A helical surface that mixes nonpolar and charged side chains poses a double problem: a binder must shield the former from water without burying the latter unpaired. The target here was such a protein, a mitochondrial COX assembly protein from leotiomyceta, or possibly one domain of it. All structures and binding effects described below were inferred by computation, and none was observed experimentally.

Target sequence: MASTSASADTSATSSSPKKYNLRNPLPLSASQEQEVKQMYYKRVRARCAPEIKAFAECAVNRTVTATWVCRQQRLAMNACMVTHANNREEEDRAREEWFATHEERRRAKEEELKRVEKRRAEVITMMRQDEERRRQQEQGK

Starting minibinder, 73 residues: DIIRRAFRKHMDEAIRILERNGGFKESPKNSEFMKIIAEELKDFFEENAEKDPEESIRKLKTFGKILYQIFIQ

Predicted structure:
Amino acid sequence: MASTSASADTSATSSSPKKYNLRNPLPLSASQEQEVKQMYYKRVRARCAPEIKAFAECAVNRTVTATWVCRQQRLAMNACMVTHANNREEEDRAREEWFATHEERRRAKEEELKRVEKRRAEVITMMRQDEERRRQQEQGK
Amino acid sequence: DIIRRAFRKHMDEAIRILERNGGFKESPKNSEFMKIIAEELKDFFEENAEKDPEESIRKLKTFGKILYQIFIQ
Repeated sequence: MASTSASADTSATSSSPKKYNLRNPLPLSASQEQEVKQMYYKRVRARCAPEIKAFAECAVNRTVTATWVCRQQRLAMNACMVTHANNREEEDRAREEWFATHEERRRAKEEELKRVEKRRAEVITMMRQDEERRRQQEQGK
Repeated sequence: DIIRRAFRKHMDEAIRILERNGGFKESPKNSEFMKIIAEELKDFFEENAEKDPEESIRKLKTFGKILYQIFIQ
């Protein structure tokens, strides 16, 4: 008896419902996961930018003792980063934003394709009218 | 605008050297946080370099020292 040694292939869910949300993670390519990761970093940065800037302002004129003199600002910055970087809600929102942006780009491409096809049809109509005028001129000879 | 791009390039190099020397890798989760902080510090120092180009060299040395003090020690 040969037992099937093939492991379940989670990438084979291509016929699954297309309405993925934060609870039903969609398998993404490595480049798509990198894009989500960049959006996540941007969101965490924005959350802690005031604390990071406060530390930088303190440290900019203290080249030797910055880590000690600016300790309160450093601790506040680190606390902010720990709080928001370990926040699954921020990662979920970054993934949600990525999907929203991706859908907008798809719709814009579809509208542009429709516009190109409509323009092509207009050109074909103009070429047919031009051919009809040529035929009429040739009949006059 | 040329000075601004050169200043940014030197800060990017400093971050890359720190990353290569293990400043971010000693603690993988901590290294992500530290890179985020380093990138925000870079933008802060770049904004100040625009106002005073000759101060850019001093601020570049300050940036490198802050990175070394916070992330390696």

Each step changed only the binder and was compared with the parent sequence, the best design up to that point. The starting binder could not be placed reliably on the target.

The first step, Glu40Asn with Phe44Tyr, was predicted to weaken binding. Both changes lay in the second helix, where they removed a charge and added a hydroxyl to an aromatic ring. Neither design had a dependable binding mode, so the comparison was uncertain, and the parent sequence was kept.

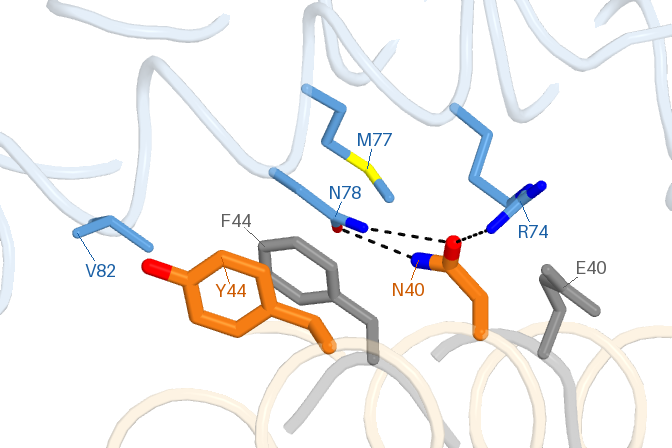
Glu40Asn and Phe44Tyr, designs superimposed, with target Arg74, Met77, Asn78 and Val82; old side chains are gray, new ones orange and target residues blue. Each close-up shows one of several predicted models, with close polar atoms joined by dashes; the discussion ignores those that don't recur across predictions.

Glu32Asn, Phe44Ile and Gln69Lys were together predicted to be damaging, and were discarded. The second helix lost an acid and traded a ring for a branched side chain, while the third gained a positive charge. No trustworthy contacts were available to explain the result.

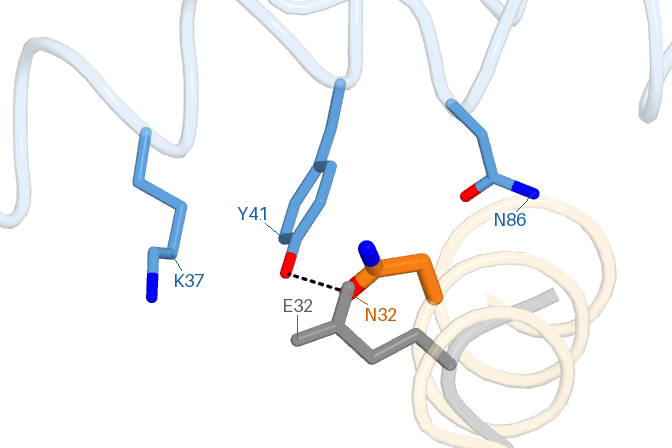
Glu32Asn with target Lys37, Tyr41 and Asn86.

For Glu40Leu, Phe45Asp and Ile66Glu, the prediction was weaker binding. Acids replaced hydrophobic residues in the second and third helices, which could be costly on burial, but the placement remained unresolved and the parent sequence stood.

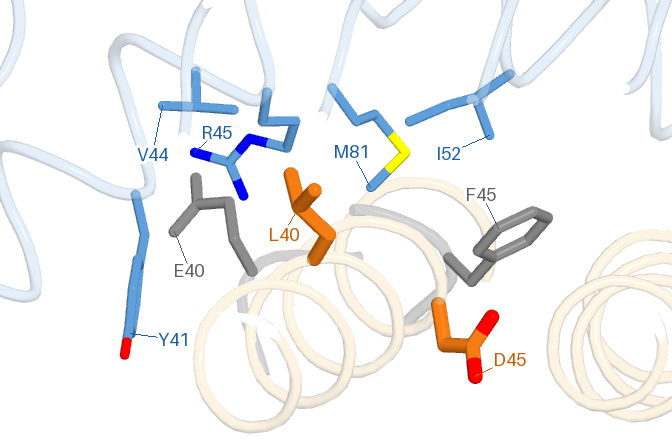
Glu40Leu and Phe45Asp, designs superimposed, with target Tyr41, Val44, Arg45, Ile52 and Met81.

Ile37Met with Phe45Trp was predicted to be damaging and was dropped. These changes kept the second helix hydrophobic, with a more flexible chain and a larger ring, yet gave no credible interface.

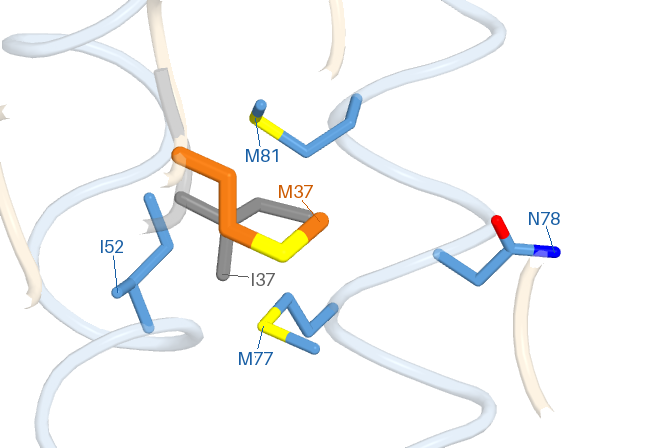
Ile37Met with target Ile52, Met77, Asn78 and Met81.

Combining Phe33Tyr, Ile36Ser and Glu39Pro was predicted to weaken binding. The second helix gained hydroxyl groups and a backbone-restricting proline. With the complex still ill-defined, no single change could be blamed, and none was kept.

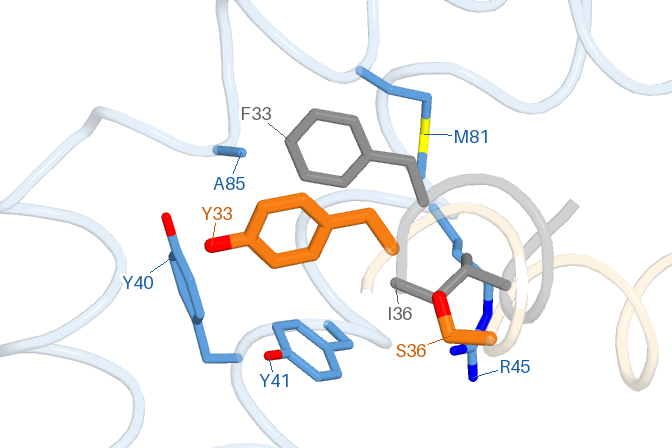
Ile36Ser and Phe33Tyr, designs superimposed, with target Tyr40, Tyr41, Arg45, Met81 and Ala85.

Phe45Arg and Ile66Leu were jointly predicted to be damaging and were rejected. One put a charge in place of a second-helix ring, and the other shifted a branch point in the third helix. Their contacts could not be assigned.

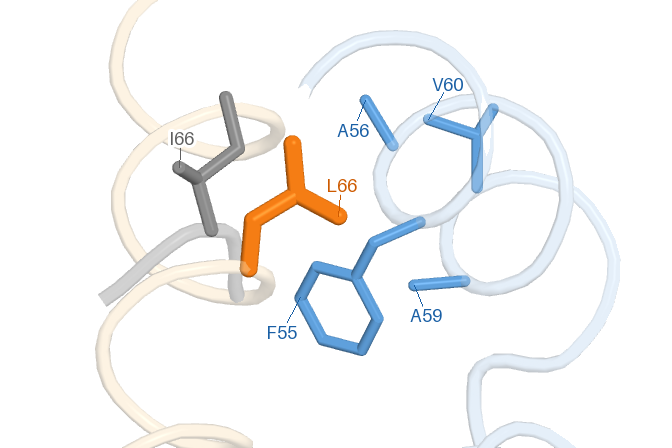
Ile66Leu, designs superimposed, with target Phe55, Ala56, Ala59 and Val60.

With Glu32Leu, Glu40Arg and Leu41Tyr, binding was predicted to weaken. The second helix became more positive and acquired an aromatic ring, but found no settled position on the target. The parent sequence was retained.

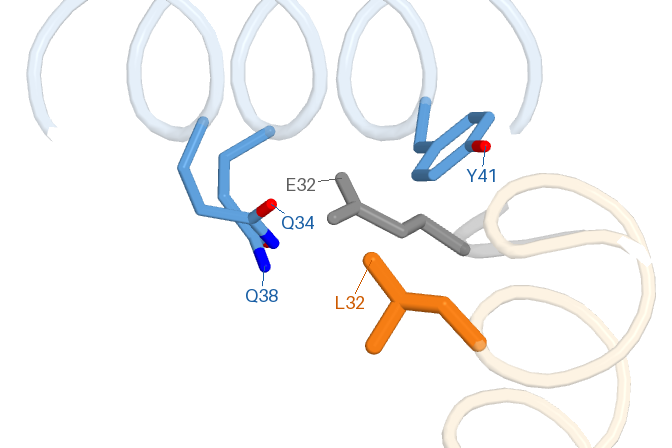
Glu32Leu, designs superimposed, with target Gln34, Gln38 and Tyr41.

The set Glu40Arg, Phe45Ile and Gln69Met was predicted to be damaging and went no further. It reversed a charge and removed a ring in the second helix, and made the third less polar. Docking stayed too uncertain to suggest a cause.

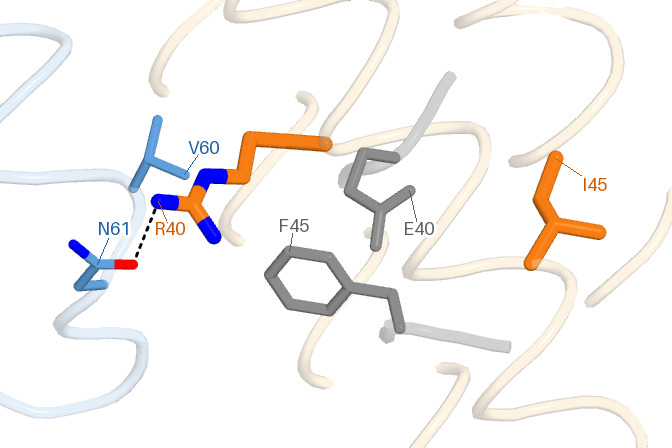
Glu40Arg and Phe45Ile, designs superimposed, with target Val60 and Asn61.

Ile37Thr, Leu41Lys and Gln69Ala were predicted to weaken binding and were set aside. Polar residues replaced hydrophobic ones on neighboring turns of the second helix, and a third-helix side chain was shortened, again without a reliable interface.

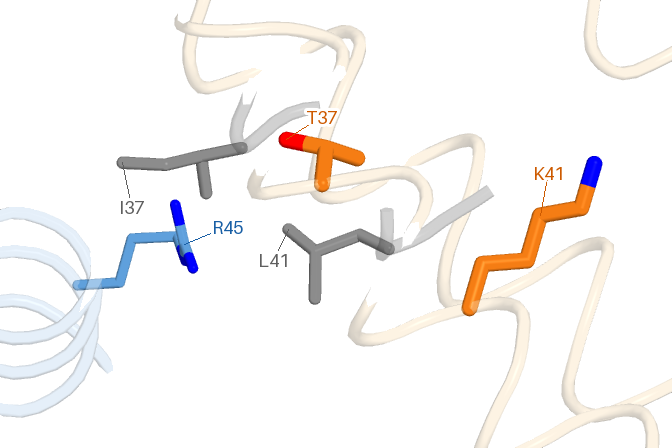
Ile37Thr and Leu41Lys, designs superimposed, with target Arg45.

Ile37Val with Asp43Tyr was predicted to be damaging, leaving the starting binder as the parent sequence. Trimming a hydrophobic side chain and exchanging an acid for a ring, both in the second helix, produced no interpretable contacts.

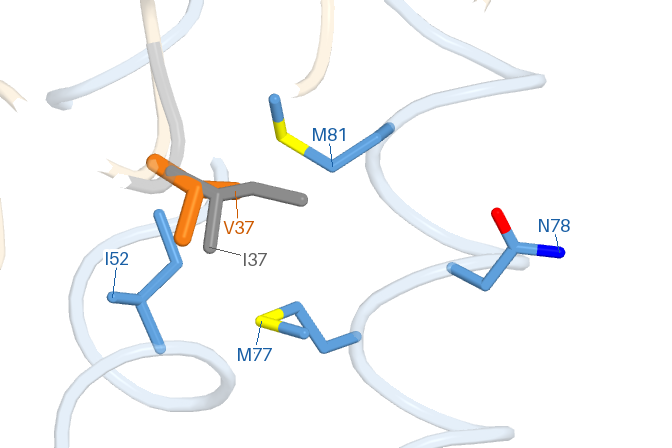
Ile37Val with target Ile52, Met77, Asn78 and Met81.

Lys29Gln, Phe44Val and Asn48His were predicted to strengthen binding greatly, and became part of the parent sequence. The binder now had a defined position, with all three residues in its second helix. Val44 lay against target Lys53, Ala56 and Glu57, while His48 hydrogen-bonded to target Glu57 and rested on target Val60. Gln29 only grazed target Tyr40, Ala85 and Asn86. A compact valine may have let the helices approach closely, with histidine supplying a polar anchor, although the contributions were not separated.

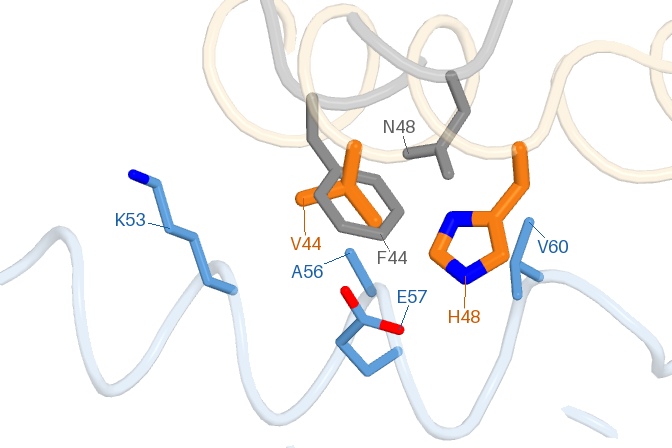
Phe44Val and Asn48His with target Lys53, Ala56, Glu57 and Val60.

Ile37Met, Ile66Phe and Gln69Tyr were predicted to be severely damaging and were not adopted. In the parent sequence, Ile37 had packed against target Ile52, Met77 and Met81. On the binder's third helix, Ile66 had met target Phe55, Ala59 and Ala66, and Gln69 had met target Thr67. The variant lost its defined placement, perhaps because longer or bulkier side chains crowded surfaces already in contact.

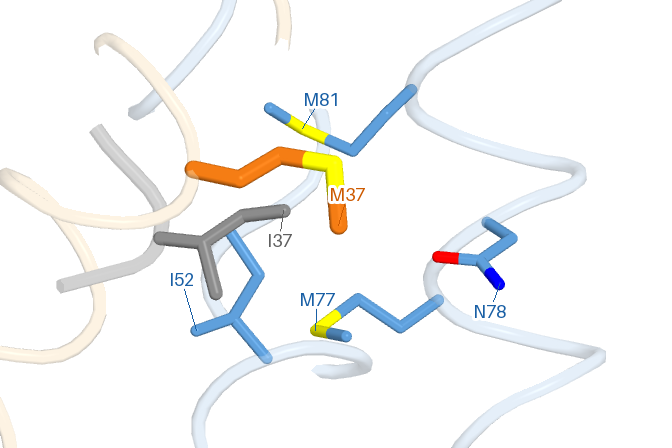
Ile37Met with target Ile52, Met77, Asn78 and Met81.

For Glu40Trp with Asp43Glu, much weaker binding was predicted, and the parent sequence was kept. Both original acids had formed salt bridges with target Arg45, and Glu40 had also lain against target Ala49 and Ile52. No reliable complex remained. Since Asp43Glu preserved the charge, the bulky indole was the more plausible cause, though it was not tested alone.

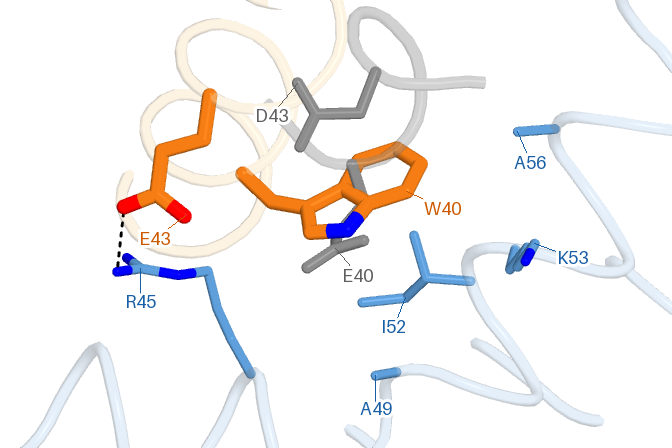
Glu40Trp and Asp43Glu with target Arg45, Ala49, Ile52, Lys53 and Ala56.

Gln29Phe, Glu40Arg and His48Gln were predicted to weaken binding sharply and were discarded. Gln29 had been peripheral, but Glu40 had paired with target Arg45, and His48 had engaged target Glu57 and Val60. The binding mode became indeterminate. An arginine near target Arg45 may have been repelled, and glutamine may have been a poor substitute for the histidine ring.

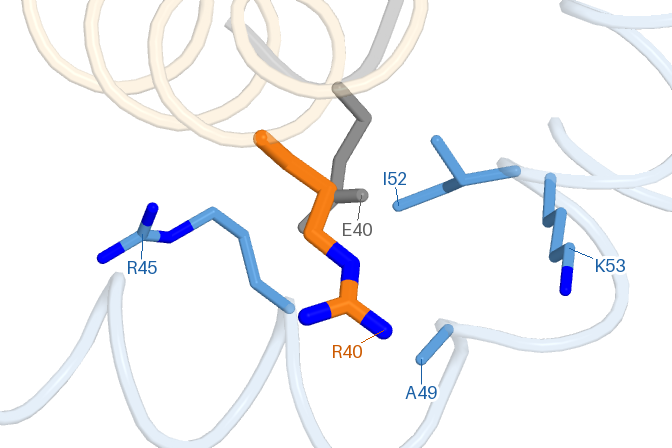
Glu40Arg with target Arg45, Ala49, Ile52 and Lys53.

Glu39Pro with Lys59Leu was predicted to be advantageous, and both changes were carried forward. Glu39 had scarcely reached target Arg45, whereas Pro39 packed against it. In the third helix, Leu59 kept the lysine's contact with target Val60 but gave up its hydrogen bond to target Asn61. Elsewhere, binder Phe33 gained contact with target Val82, and binder Lys35 met target Tyr41 and formed a backbone hydrogen bond with target Arg45. The salt bridges from binder Glu40 and Asp43 disappeared, suggesting that closer packing could outweigh them. Proline had earlier appeared in a rejected variant, with different accompanying changes.

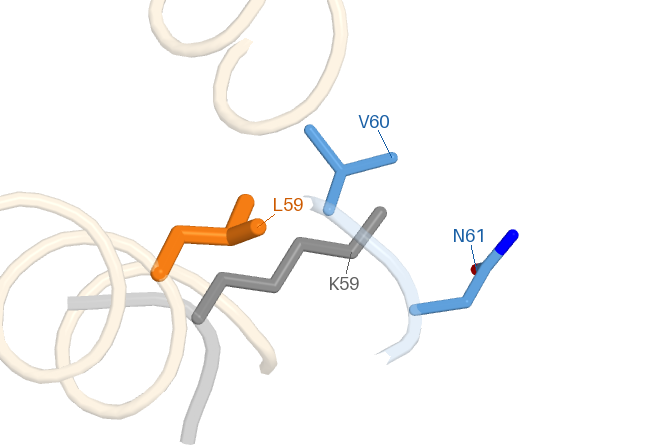
Lys59Leu with target Val60 and Asn61.

Thr62Ser and Ile66Ala were predicted to be highly damaging, so the parent sequence stood. In the third helix, Thr62 had lightly touched target Ala59, Arg62 and Thr63, and Ile66 had covered target Phe55 and Ala59. Shortening both left no dependable placement, plausibly because alanine could not cover that hydrophobic patch.

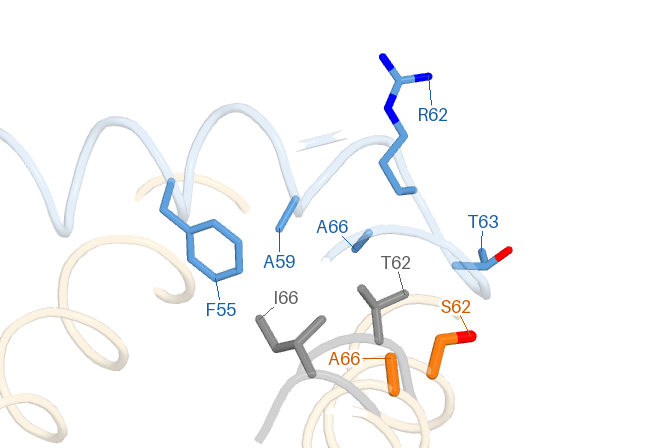
Ile66Ala and Thr62Ser, designs superimposed, with target Phe55, Ala59, Arg62, Thr63 and Ala66.

Ile37Ala, Glu40Leu and Ile70Val were predicted to strengthen binding and entered the parent sequence. Ala37 still touched target Ile52 but no longer reached target Met77 or Met81. Leu40 kept the glutamate's packing against target Arg45 and Ile52 and added target Ala49. In the third helix, Val70 stayed on target Phe55 and gained target Arg74, while elsewhere binder Val44 lost target Lys53. Leucine probably suited this largely nonpolar spot better than an acid that had lost its salt bridge. Its share of the gain was not isolated, however, and it had not rescued the earlier variant carrying Phe45Asp and Ile66Glu.

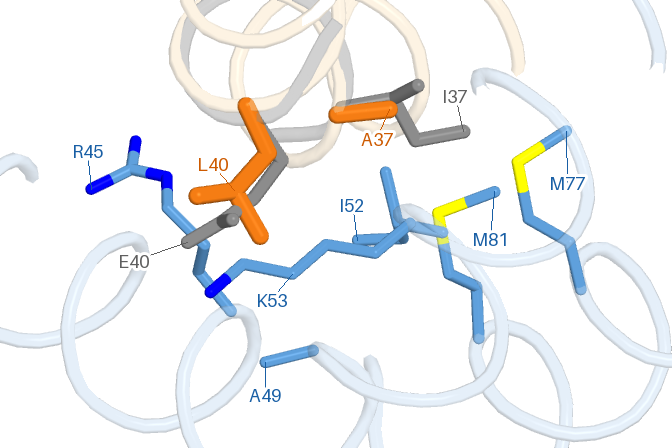
Glu40Leu and Ile37Ala with target Arg45, Ala49, Ile52, Lys53, Met77 and Met81.

With Thr62Ser, Ile66Ala and Gln73Asn, binding was predicted to weaken greatly, and the changes were rejected. Thr62 had by now hydrogen-bonded to the backbone of target Arg62 and Thr63, but Ser62 merely brushed target Thr63 and Val64. Binder Ala66 left target Phe55 and Ala59 and only skimmed target Thr67. Binder position 73, in a loop, made no steady contact in either form. Binder Leu59 and Phe63 gained packing on target Thr63 and Ala59, respectively, but binder His48, Arg58 and Gln69 lost their hydrogen bonds. The smaller side chains apparently allowed the third helix to shift.

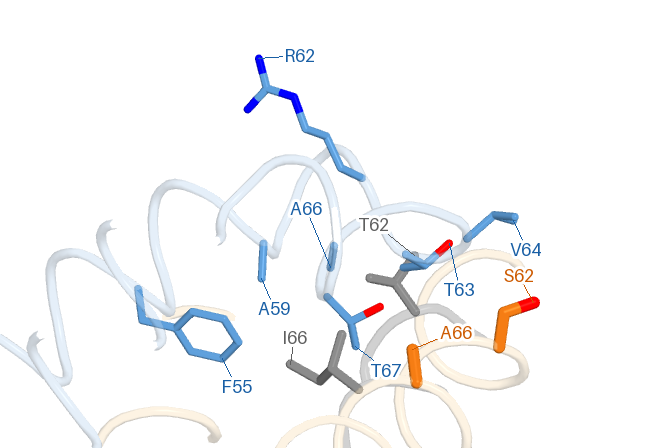
Ile66Ala and Thr62Ser with target Phe55, Ala59, Arg62, Thr63, Val64, Ala66 and Thr67.

The best design overall carried Lys29Gln, Ile37Ala, Glu39Pro, Glu40Leu, Phe44Val, Asn48His, Lys59Leu and Ile70Val. It had a confidently modelled interface and was predicted to bind far more strongly than the starting binder.

Final sequence: DIIRRAFRKHMDEAIRILERNGGFKESPQNSEFMKIAAPLLKDVFEEHAEKDPEESIRLLKTFGKILYQVFIQ

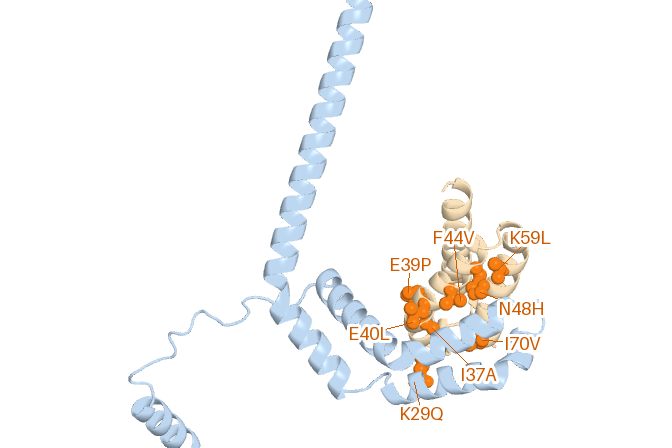
The final complex, with the target pale blue, the binder pale orange and side chains that differ from the start as orange spheres.

The predictions favored a broad, mostly nonpolar face spanning two binder helices. On the second helix, Phe33 and Ile36 covered the region around target Met81, while Pro39 and Leu40 packed against target Arg45. Small Ala37 and aliphatic Leu40 and Leu41 surrounded target Ile52, compact Val44 sat over target Ala56, and Phe45 met target Ala59 and Val60. On the third helix, nonpolar Leu59 rested on target Val60, and branched Ile66 and Val70 covered target Phe55.

The favored polar residues were binder His48 facing target Glu57, binder Arg58 and Thr62 bonding to the backbone around target Arg62, and binder Gln69 bonding to target Thr67. Salt bridges to target Arg45 appeared dispensable, and binder Glu47 remained as a possible liability near the like charge of target Glu57. The predictions argued against tryptophan or arginine at binder position 40, against added bulk at 66 and 69, and against shortening 62 and 66 together, although each was seen only in combination with other changes.